An arginine, with its long hydrocarbon stem and positively charged tip, sits on a helix at the site considered here on the NinG recombination protein. The binder is a nanobody, numbered sequentially along its chain rather than by an antibody scheme.

Target sequence: MISGTRLIQLNALIQAGKSHDFYSWPEWDKLRREVLKLDNYECQRCKGMCRYRRAAIVHHVKHLRDRPDLALSVYDGDDRQLVSVCKRCHEELHPESQRQFKKNRAPLTLERWD

Starting nanobody: QLQLVESGGGLVQAGGSLRLSCTASGRDFRMGWFRQGPGKEREFVASISRNGGSTYYADSVKGRFTISRDNAKNTLYLQMNSLKSEDTAVYYCAKPYVIHFGPDTPVIAPDGVWGKGTRVTVSS

The predicted pose of the binder on its target:
Amino acid sequence: MISGTRLIQLNALIQAGKSHDFYSWPEWDKLRREVLKLDNYECQRCKGMCRYRRAAIVHHVKHLRDRPDLALSVYDGDDRQLVSVCKRCHEELHPESQRQFKKNRAPLTLERWD
Amino acid sequence: QLQLVESGGGLVQAGGSLRLSCTASGRDFRMGWFRQGPGKEREFVASISRNGGSTYYADSVKGRFTISRDNAKNTLYLQMNSLKSEDTAVYYCAKPYVIHFGPDTPVIAPDGVWGKGTRVTVSS
């Protein structure tokens, strides 16, 4: 669960367009590792479709910008908020139309999530 | 430690009905049913929120199965009607979680705590 101090810092990062800096936080790295272990390093979207793929990324179900109060929360009530997914599922959750608006920029980099 | 105990399985003719029960050691969580048919992996059947207000069903059982719960008794039920041979499986009570991947149908996955299961055999 995110602390009040860190929530203030995260909101400031979001307002400055620097929300990606959140992913360098030690609390995030620790929680990310815990979520991967909780999920047995299996992509949960693939597991729901009866397929096995190794997870590479921990995904925020509700986006960081929309629910910064859930940034360090595994659950939102009965529902998972942080979920281990593979690279392919993560790319499908970020549709190509968003990449088209970025015009000739490098894609949202998988390297930043690993 | 969450404990889940299933009961109510048995042999039933196709077209018949059966009600499964699961007694839990608590109530403040989503509950659900999964099943494992011969030679298959476990698959989702149905889930219900802690207050009963939200339910999800696998497409293969929609309209035939009804999940319910009695929180006073910490008991989960699965009413299975119009049973088919394809419903033959060991049925497991579980504590699932729900994952909402955008506007698509949510994914419902187990969190690793299972009962021993109850066998349902549907004969033709």
């Amino acid at each position: 669960m995110i602390s009040g101090t860190r929530l203030i810092q995260l909101n400031a990062l979001i307002q400055a367009g620097k929300s990606h800096d959140f992913y360098s936080w030690p609390e995030w790295d620790k929680l990310r590792r815990e979520v991967l272990k909780l999920d047995n390093y299996e992509c949960q979207r693939c597991k729901g479709m009866c397929r096995y793929r190794r997870a590479a990324i921990v995904h925020h179900v509700k986006h960081l910008r929309d629910r910064p109060d859930l940034a360090l929360s595994v659950y939102d009530g009965d529902d998972r908020q942080l979920v281990s997914v593979c690279k392919r599922c993560h790319e499908e959750l970020h549709p190509e139309s968003q990449r088209q608006f970025k015009k000739n920029r490098a894609p949202l980099t998988l390297e930043r999530w690993d | 430690q969450l404990q889940l105990v299933e009961s109510g399985g048995g042999l039933v003719q196709a077209g018949g009905s059966l009600r499964l029960s699961c007694t839990a050691s608590g109530r403040d969580f989503r509950m659900g049913w999964f099943r494992q048919g011969p030679g298959k992996e476990r698959e989702f059947v149905a889930s219900i929120s802690r207050n009963g207000g939200s339910t999800y069903y696998a497409d293969s059982v929609k309209g035939r199965f009804t999940i319910s719960r009695d929180n006073a008794k910490n008991t989960l039920y699965l009413q299975m009607n119009s049973l088919k041979s394809e419903d033959t499986a060991v049925y497991y009570c579980a504590k699932p979680y729900v994952i909402h991947f955008g506007p698509d149908t949510p994914v419902i996955a187990p969190d690793g705590v299972w009962g021993k299961g109850t066998r349902v055999t549907v004969s033709s």

All structures and outcomes here are computed predictions, not measurements, and real binding may differ. Each variant carries replacements in the template, the best nanobody so far. The starting design is the first template, and it cannot be placed reliably on the target.

The first variant has I to L at position 108, in the long CDR3 loop, where the isoleucine has no assignable contacts. The modelled interface deteriorates and the template stays. Leucine only moves a branch point, and with the placement still uncertain, no contact explains the result.

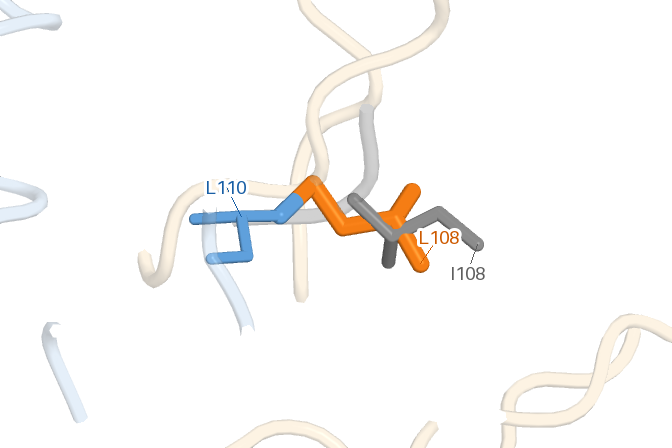
I (gray) to L (orange) at position 108 near target L110 (blue), with the old binder laid onto the new pose. Throughout, dashed lines are the polar contacts of just the one model drawn; a bond that most other predictions lack is treated as absent in the text.

I to Y at position 99 comes with F to R at position 101, replacing two hydrophobic CDR3 residues whose partners are unknown. The pair is dropped because the modelled interface deteriorates. No dependable pose emerges, so a cost from the added polarity is only a guess.

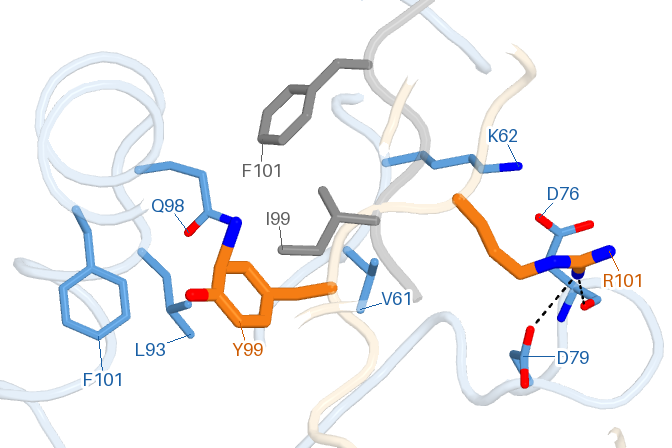
I to Y at position 99 and F to R at position 101 near target V61, D79 and L93, with the old binder laid onto the new pose.

S to R at position 49, in CDR2, is paired with I to G at position 99; neither old residue has a known contact. Again the modelled interface deteriorates. One replacement adds charge and the other removes a side chain, but the uncertain placement hides which matters.

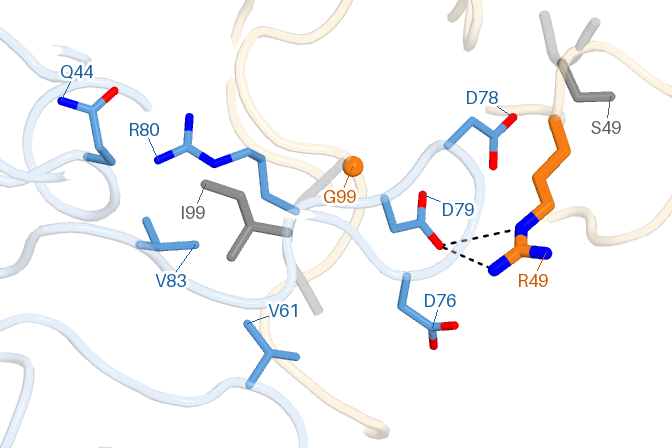
S to R at position 49 and I to G at position 99, with target Q44, D78, D79, R80 and V83.

In CDR1, R to K at position 30 replaces an arginine whose contacts are undefined. The modelled interface deteriorates here too. The variant has no reliable pose, though the result hints that positive charge alone does not substitute for arginine's broad, hydrogen-bonding tip.

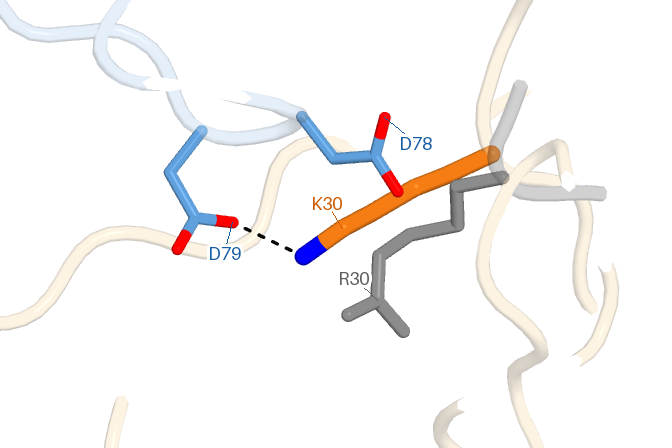
R to K at position 30, with target D78 and D79.

F to N at position 29, in CDR1, and Y to K at position 97, in CDR3, remove two aromatic rings with no established partners. With both gone, the modelled interface deteriorates, and the starting design remains the template. The placement is still too doubtful to suggest a cause.

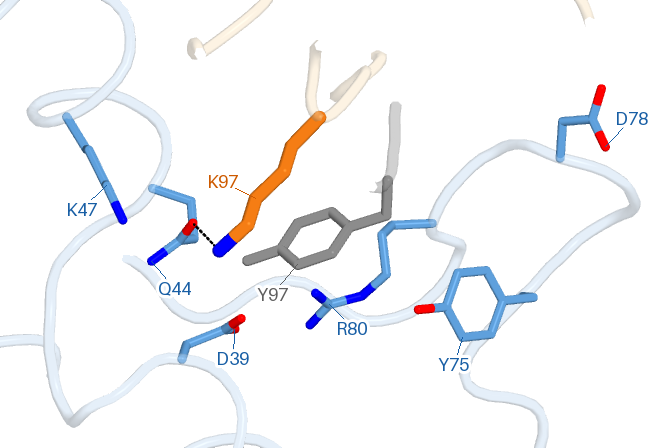
Y to K at position 97, with target Q44, K47, Y75 and R80.

D to E at position 104 lengthens an acidic CDR3 side chain that has no assignable contact. The modelled interface improves, and this variant becomes the template. The nanobody now has a credible pose, with its E104 forming a salt bridge to target R45, the helical arginine. The extra methylene probably brings the carboxylate within reach.

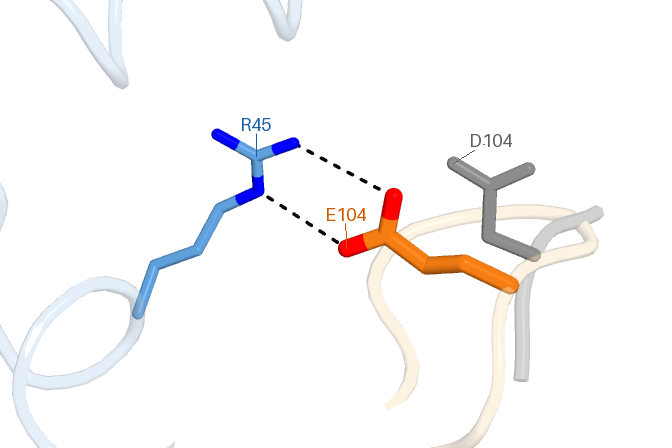
D to E at position 104, with target R45.

P to F at position 106 and P to E at position 110 replace two CDR3 prolines. The first makes no consistent contact, and the second grazes target K47. The modelled interface improves greatly, and both replacements are carried forward. Binder F106 lies against target R45, G48 and M49, while binder E110 finds no regular partner. Binder V98 now meets target D79, binder I108 reaches target K47 and G48, and binder V107 leaves that glycine. Having no side chain, glycine plausibly leaves room for a ring on the helix, although this variant does not separate the two replacements.

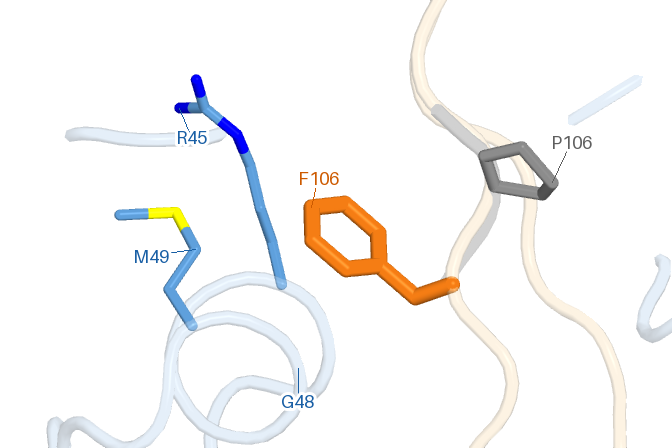
P to F at position 106, with target R45, G48 and M49.

Next, F to P at position 106 takes the ring off target R45, G48 and M49, while E to T at position 110 changes a residue without steady contacts. The modelled interface deteriorates sharply, so the template holds. Neither new residue engages the target, and the pose moves. Binder R50 loses a backbone hydrogen bond to target D78, binder V98 and I108 leave target D79 and K47 respectively, and binder V107 returns to target G48. The missing ring is the likelier cause.

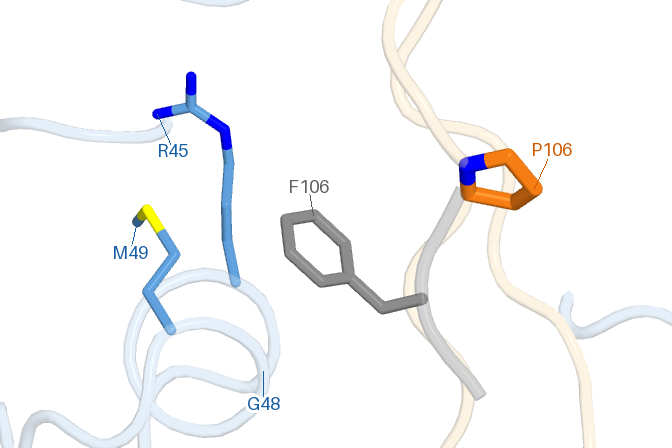
F to P at position 106, with target R45, G48 and M49.

N to D at position 51 puts a charge on a CDR2 residue with no lasting contact. The modelled interface is essentially unchanged, and the replacement is not kept. The aspartate is also unengaged, which may explain the indifference, although binder F101 trades target V83 for C89.

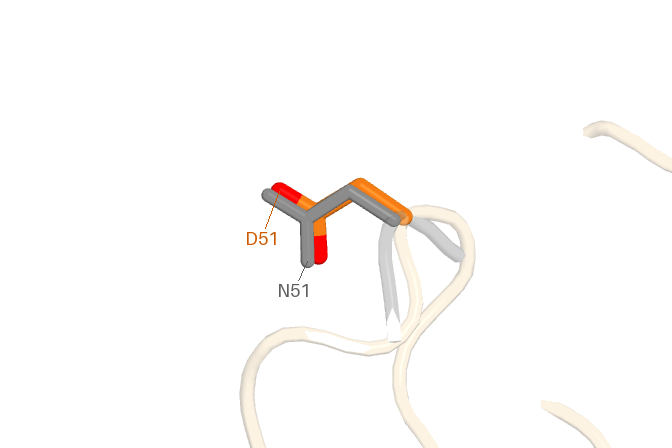
N to D at position 51, with no target residue close enough to draw.

A to P at position 109 alters a CDR3 residue that only brushes target K47. This time the modelled interface improves, giving a new template. Proline touches that lysine just as lightly. Elsewhere, binder S49 gains target D78, binder F101 moves from target V83 to C89, and binder Y97 loses target R80. These exchanges do not clearly explain the gain; proline may stiffen the loop in a useful shape.

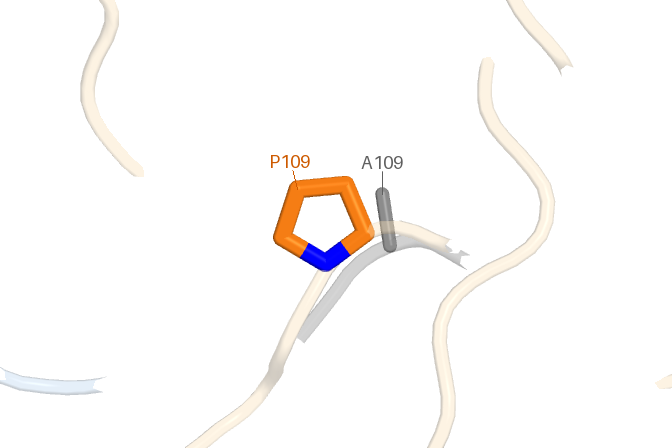
A to P at position 109, with no target residue near enough to show.

Near the end of CDR3, G to D at position 112 replaces a glycine with no regular target partner. The modelled interface holds level, and the template keeps its glycine. The aspartate makes no steady contact either, so this position probably lies outside the interface.

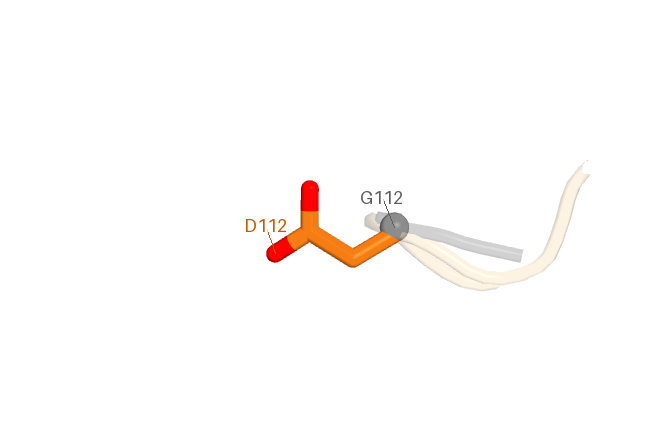
G to D at position 112, with no target residue in drawing range.

N to S at position 51 shortens the unengaged CDR2 asparagine. There is no appreciable change in the modelled interface, and the template stands. Serine finds no partner, while binder Y97 regains target R80 and binder S49 loses target D78. Small polar residues seem interchangeable here.

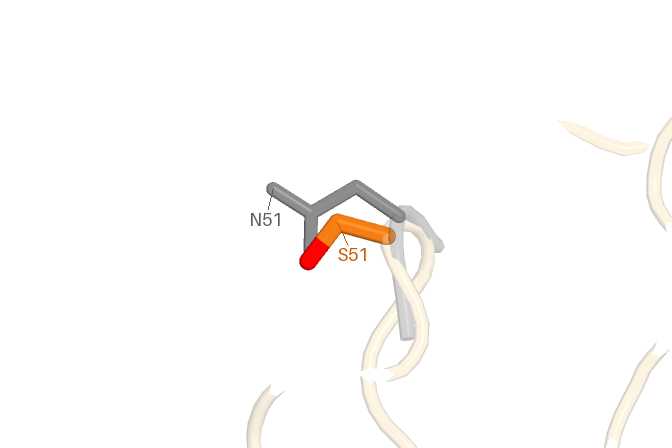
N to S at position 51, with no target residue close enough to appear.

P to D at position 103 replaces a CDR3 proline that makes no persistent contact. The modelled interface stays about the same, so the variant is set aside. Binder Y97 picks up target R80, but the aspartate itself stays free. An added acid apparently offers little without a partner.

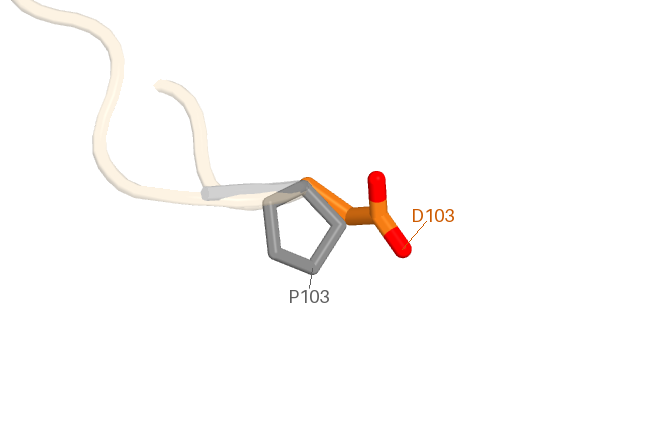
P to D at position 103, with no target residue near enough to draw.

H to Y at position 100 is combined with F to P at position 106. The histidine rests against target D79 and hydrogen-bonds to it, and the phenylalanine covers target R45, G48 and M49. The modelled interface deteriorates severely. No reliable pose survives. Proline at 106 has accompanied a large loss before, so the tyrosine's share cannot be judged.

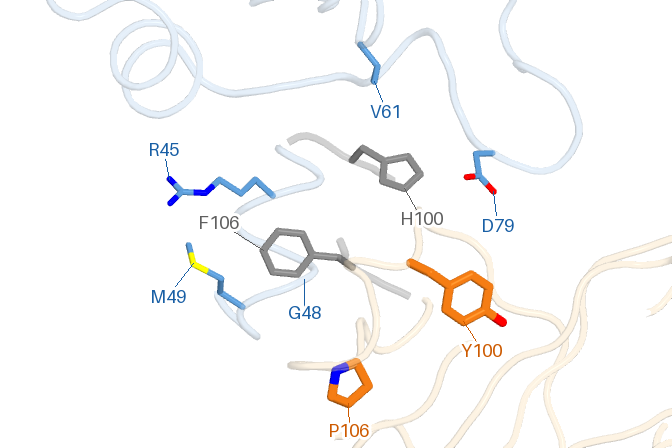
H to Y at position 100 and F to P at position 106, laid onto the template's pose near target R45, G48, M49 and D79.

Another variant joins R to A at position 30 with V to Y at position 98. The arginine forms salt bridges with target D78 and D79; the valine contacts target D79 and shares a backbone-to-backbone hydrogen bond with target R80. A large deterioration of the modelled interface follows. Alanine reaches nothing consistently, and tyrosine keeps only the backbone bond. In the shifted pose, binder S49 and F101 lose target D78 and C89 respectively. Losing the charge pairing is a likely cause, though tyrosine's bulk may contribute.

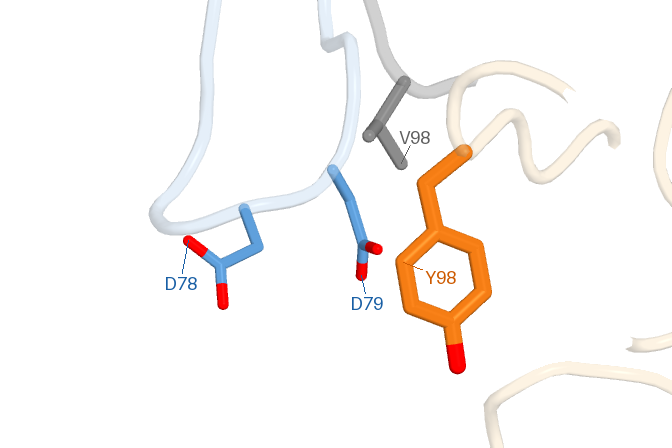
V to Y at position 98, with target D78 and D79.

F to I at position 106 is a single replacement of the ring lying on target R45, G48 and M49. The modelled interface deteriorates greatly. The nanobody can no longer be placed with confidence, so hydrophobicity alone appears insufficient. A shorter, branched side chain probably cannot cover this patch of helix as a flat ring does.

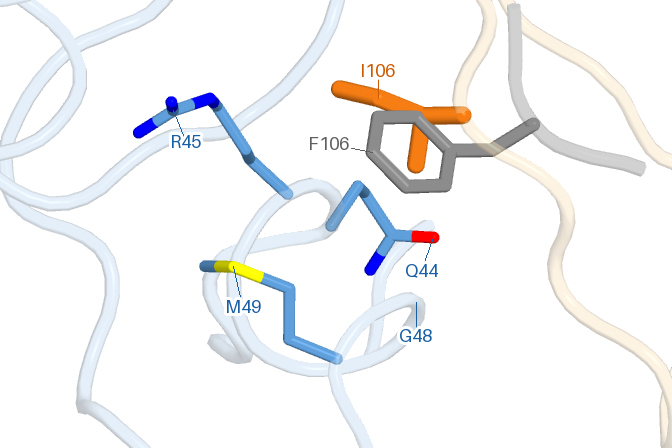
F to I at position 106, with target Q44, R45, G48 and M49.

Y to V at position 97 removes a tyrosine that leans on target Q44 and hydrogen-bonds to it. Here the modelled interface deteriorates steeply. Valine touches target R80 instead, while binder S49 and I108 lose target D78 and G48 respectively. It presumably lacks both the reach and the polar group that the glutamine calls for.

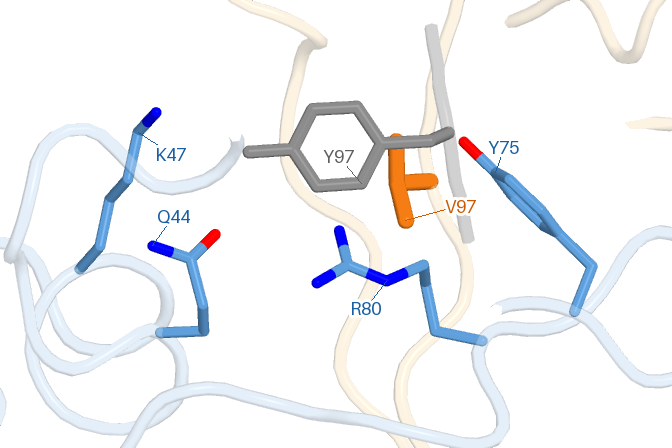
Y to V at position 97, with target Q44, K47, Y75 and R80.

V to A at position 98 and E to D at position 104 shorten two side chains. The valine contacts target D79 and bonds through its backbone to target R80, and the glutamate pairs with target R45. Together they make the modelled interface deteriorate markedly. Alanine keeps both of valine's contacts, but aspartate loses the salt bridge. As the pose moves, binder Y97 and I99 lose packing against target Q44, and binder F101 gains target H59, among other rearrangements. The shorter acid is the stronger suspect, given the earlier single replacement at 104.

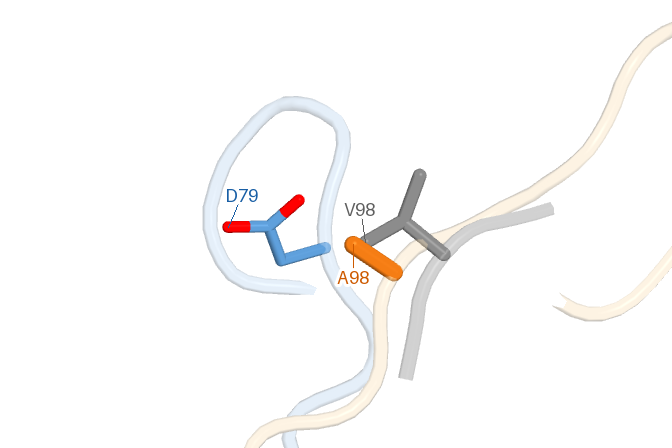
V to A at position 98, with target D79.

F to V at position 101 accompanies F to N at position 106. The first ring sits among target R45, V85, C89 and L93, and the second on target R45, G48 and M49. The modelled interface deteriorates heavily, and the template is retained. No trustworthy pose remains, plausibly because so much nonpolar surface is gone. Since replacing binder F106 alone can do this, the cost at 101 is unresolved.

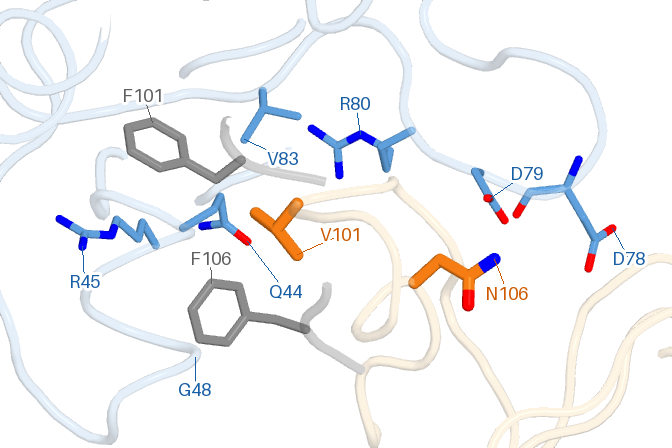
F to V at position 101 and F to N at position 106, laid onto the template's pose near target Q44, R45, G48 and V83.

The best design overall carries D to E at position 104, P to F at position 106, A to P at position 109 and P to E at position 110. Its interface is confidently modelled and greatly improved over the start.

Final nanobody: QLQLVESGGGLVQAGGSLRLSCTASGRDFRMGWFRQGPGKEREFVASISRNGGSTYYADSVKGRFTISRDNAKNTLYLQMNSLKSEDTAVYYCAKPYVIHFGPETFVIPEDGVWGKGTRVTVSS

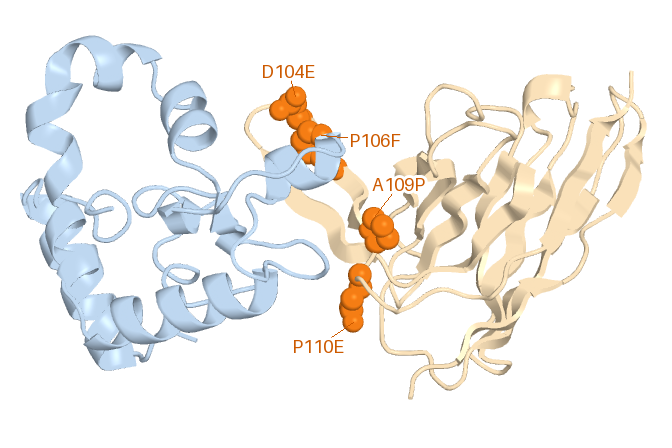
The whole final complex, with the target pale blue, the binder pale orange and the side chains that differ from the start as orange spheres.

The predictions favor a binder that surrounds target R45, using binder E104 for the charge and the rings of binder F101 and F106 for packing. The first ring also meets target V85, C89 and L93, and the second covers target G48 and M49. Target Q44 takes a hydrogen bond from binder Y97 and nonpolar contact from binder I99 and I108. Binder D111 pairs with target K47, although it lies near the like charge of target E42. Proline is favored at binder position 109, perhaps for loop shape.

On the target's acidic loop, the predictions favor positive charges and hydrogen-bond donors. Binder R30 bridges target D78 and D79, binder R50 pairs with target D78, and binder H100 bonds to target D79, while binder V98 holds the backbone of target R80.

The single replacements argue against a shorter acid at binder position 104, branched aliphatic residues in place of the rings at 97 and 106, lysine at 30 and leucine at 108. Adding acids at the unengaged binder positions 51, 103 and 112 brings no predicted benefit.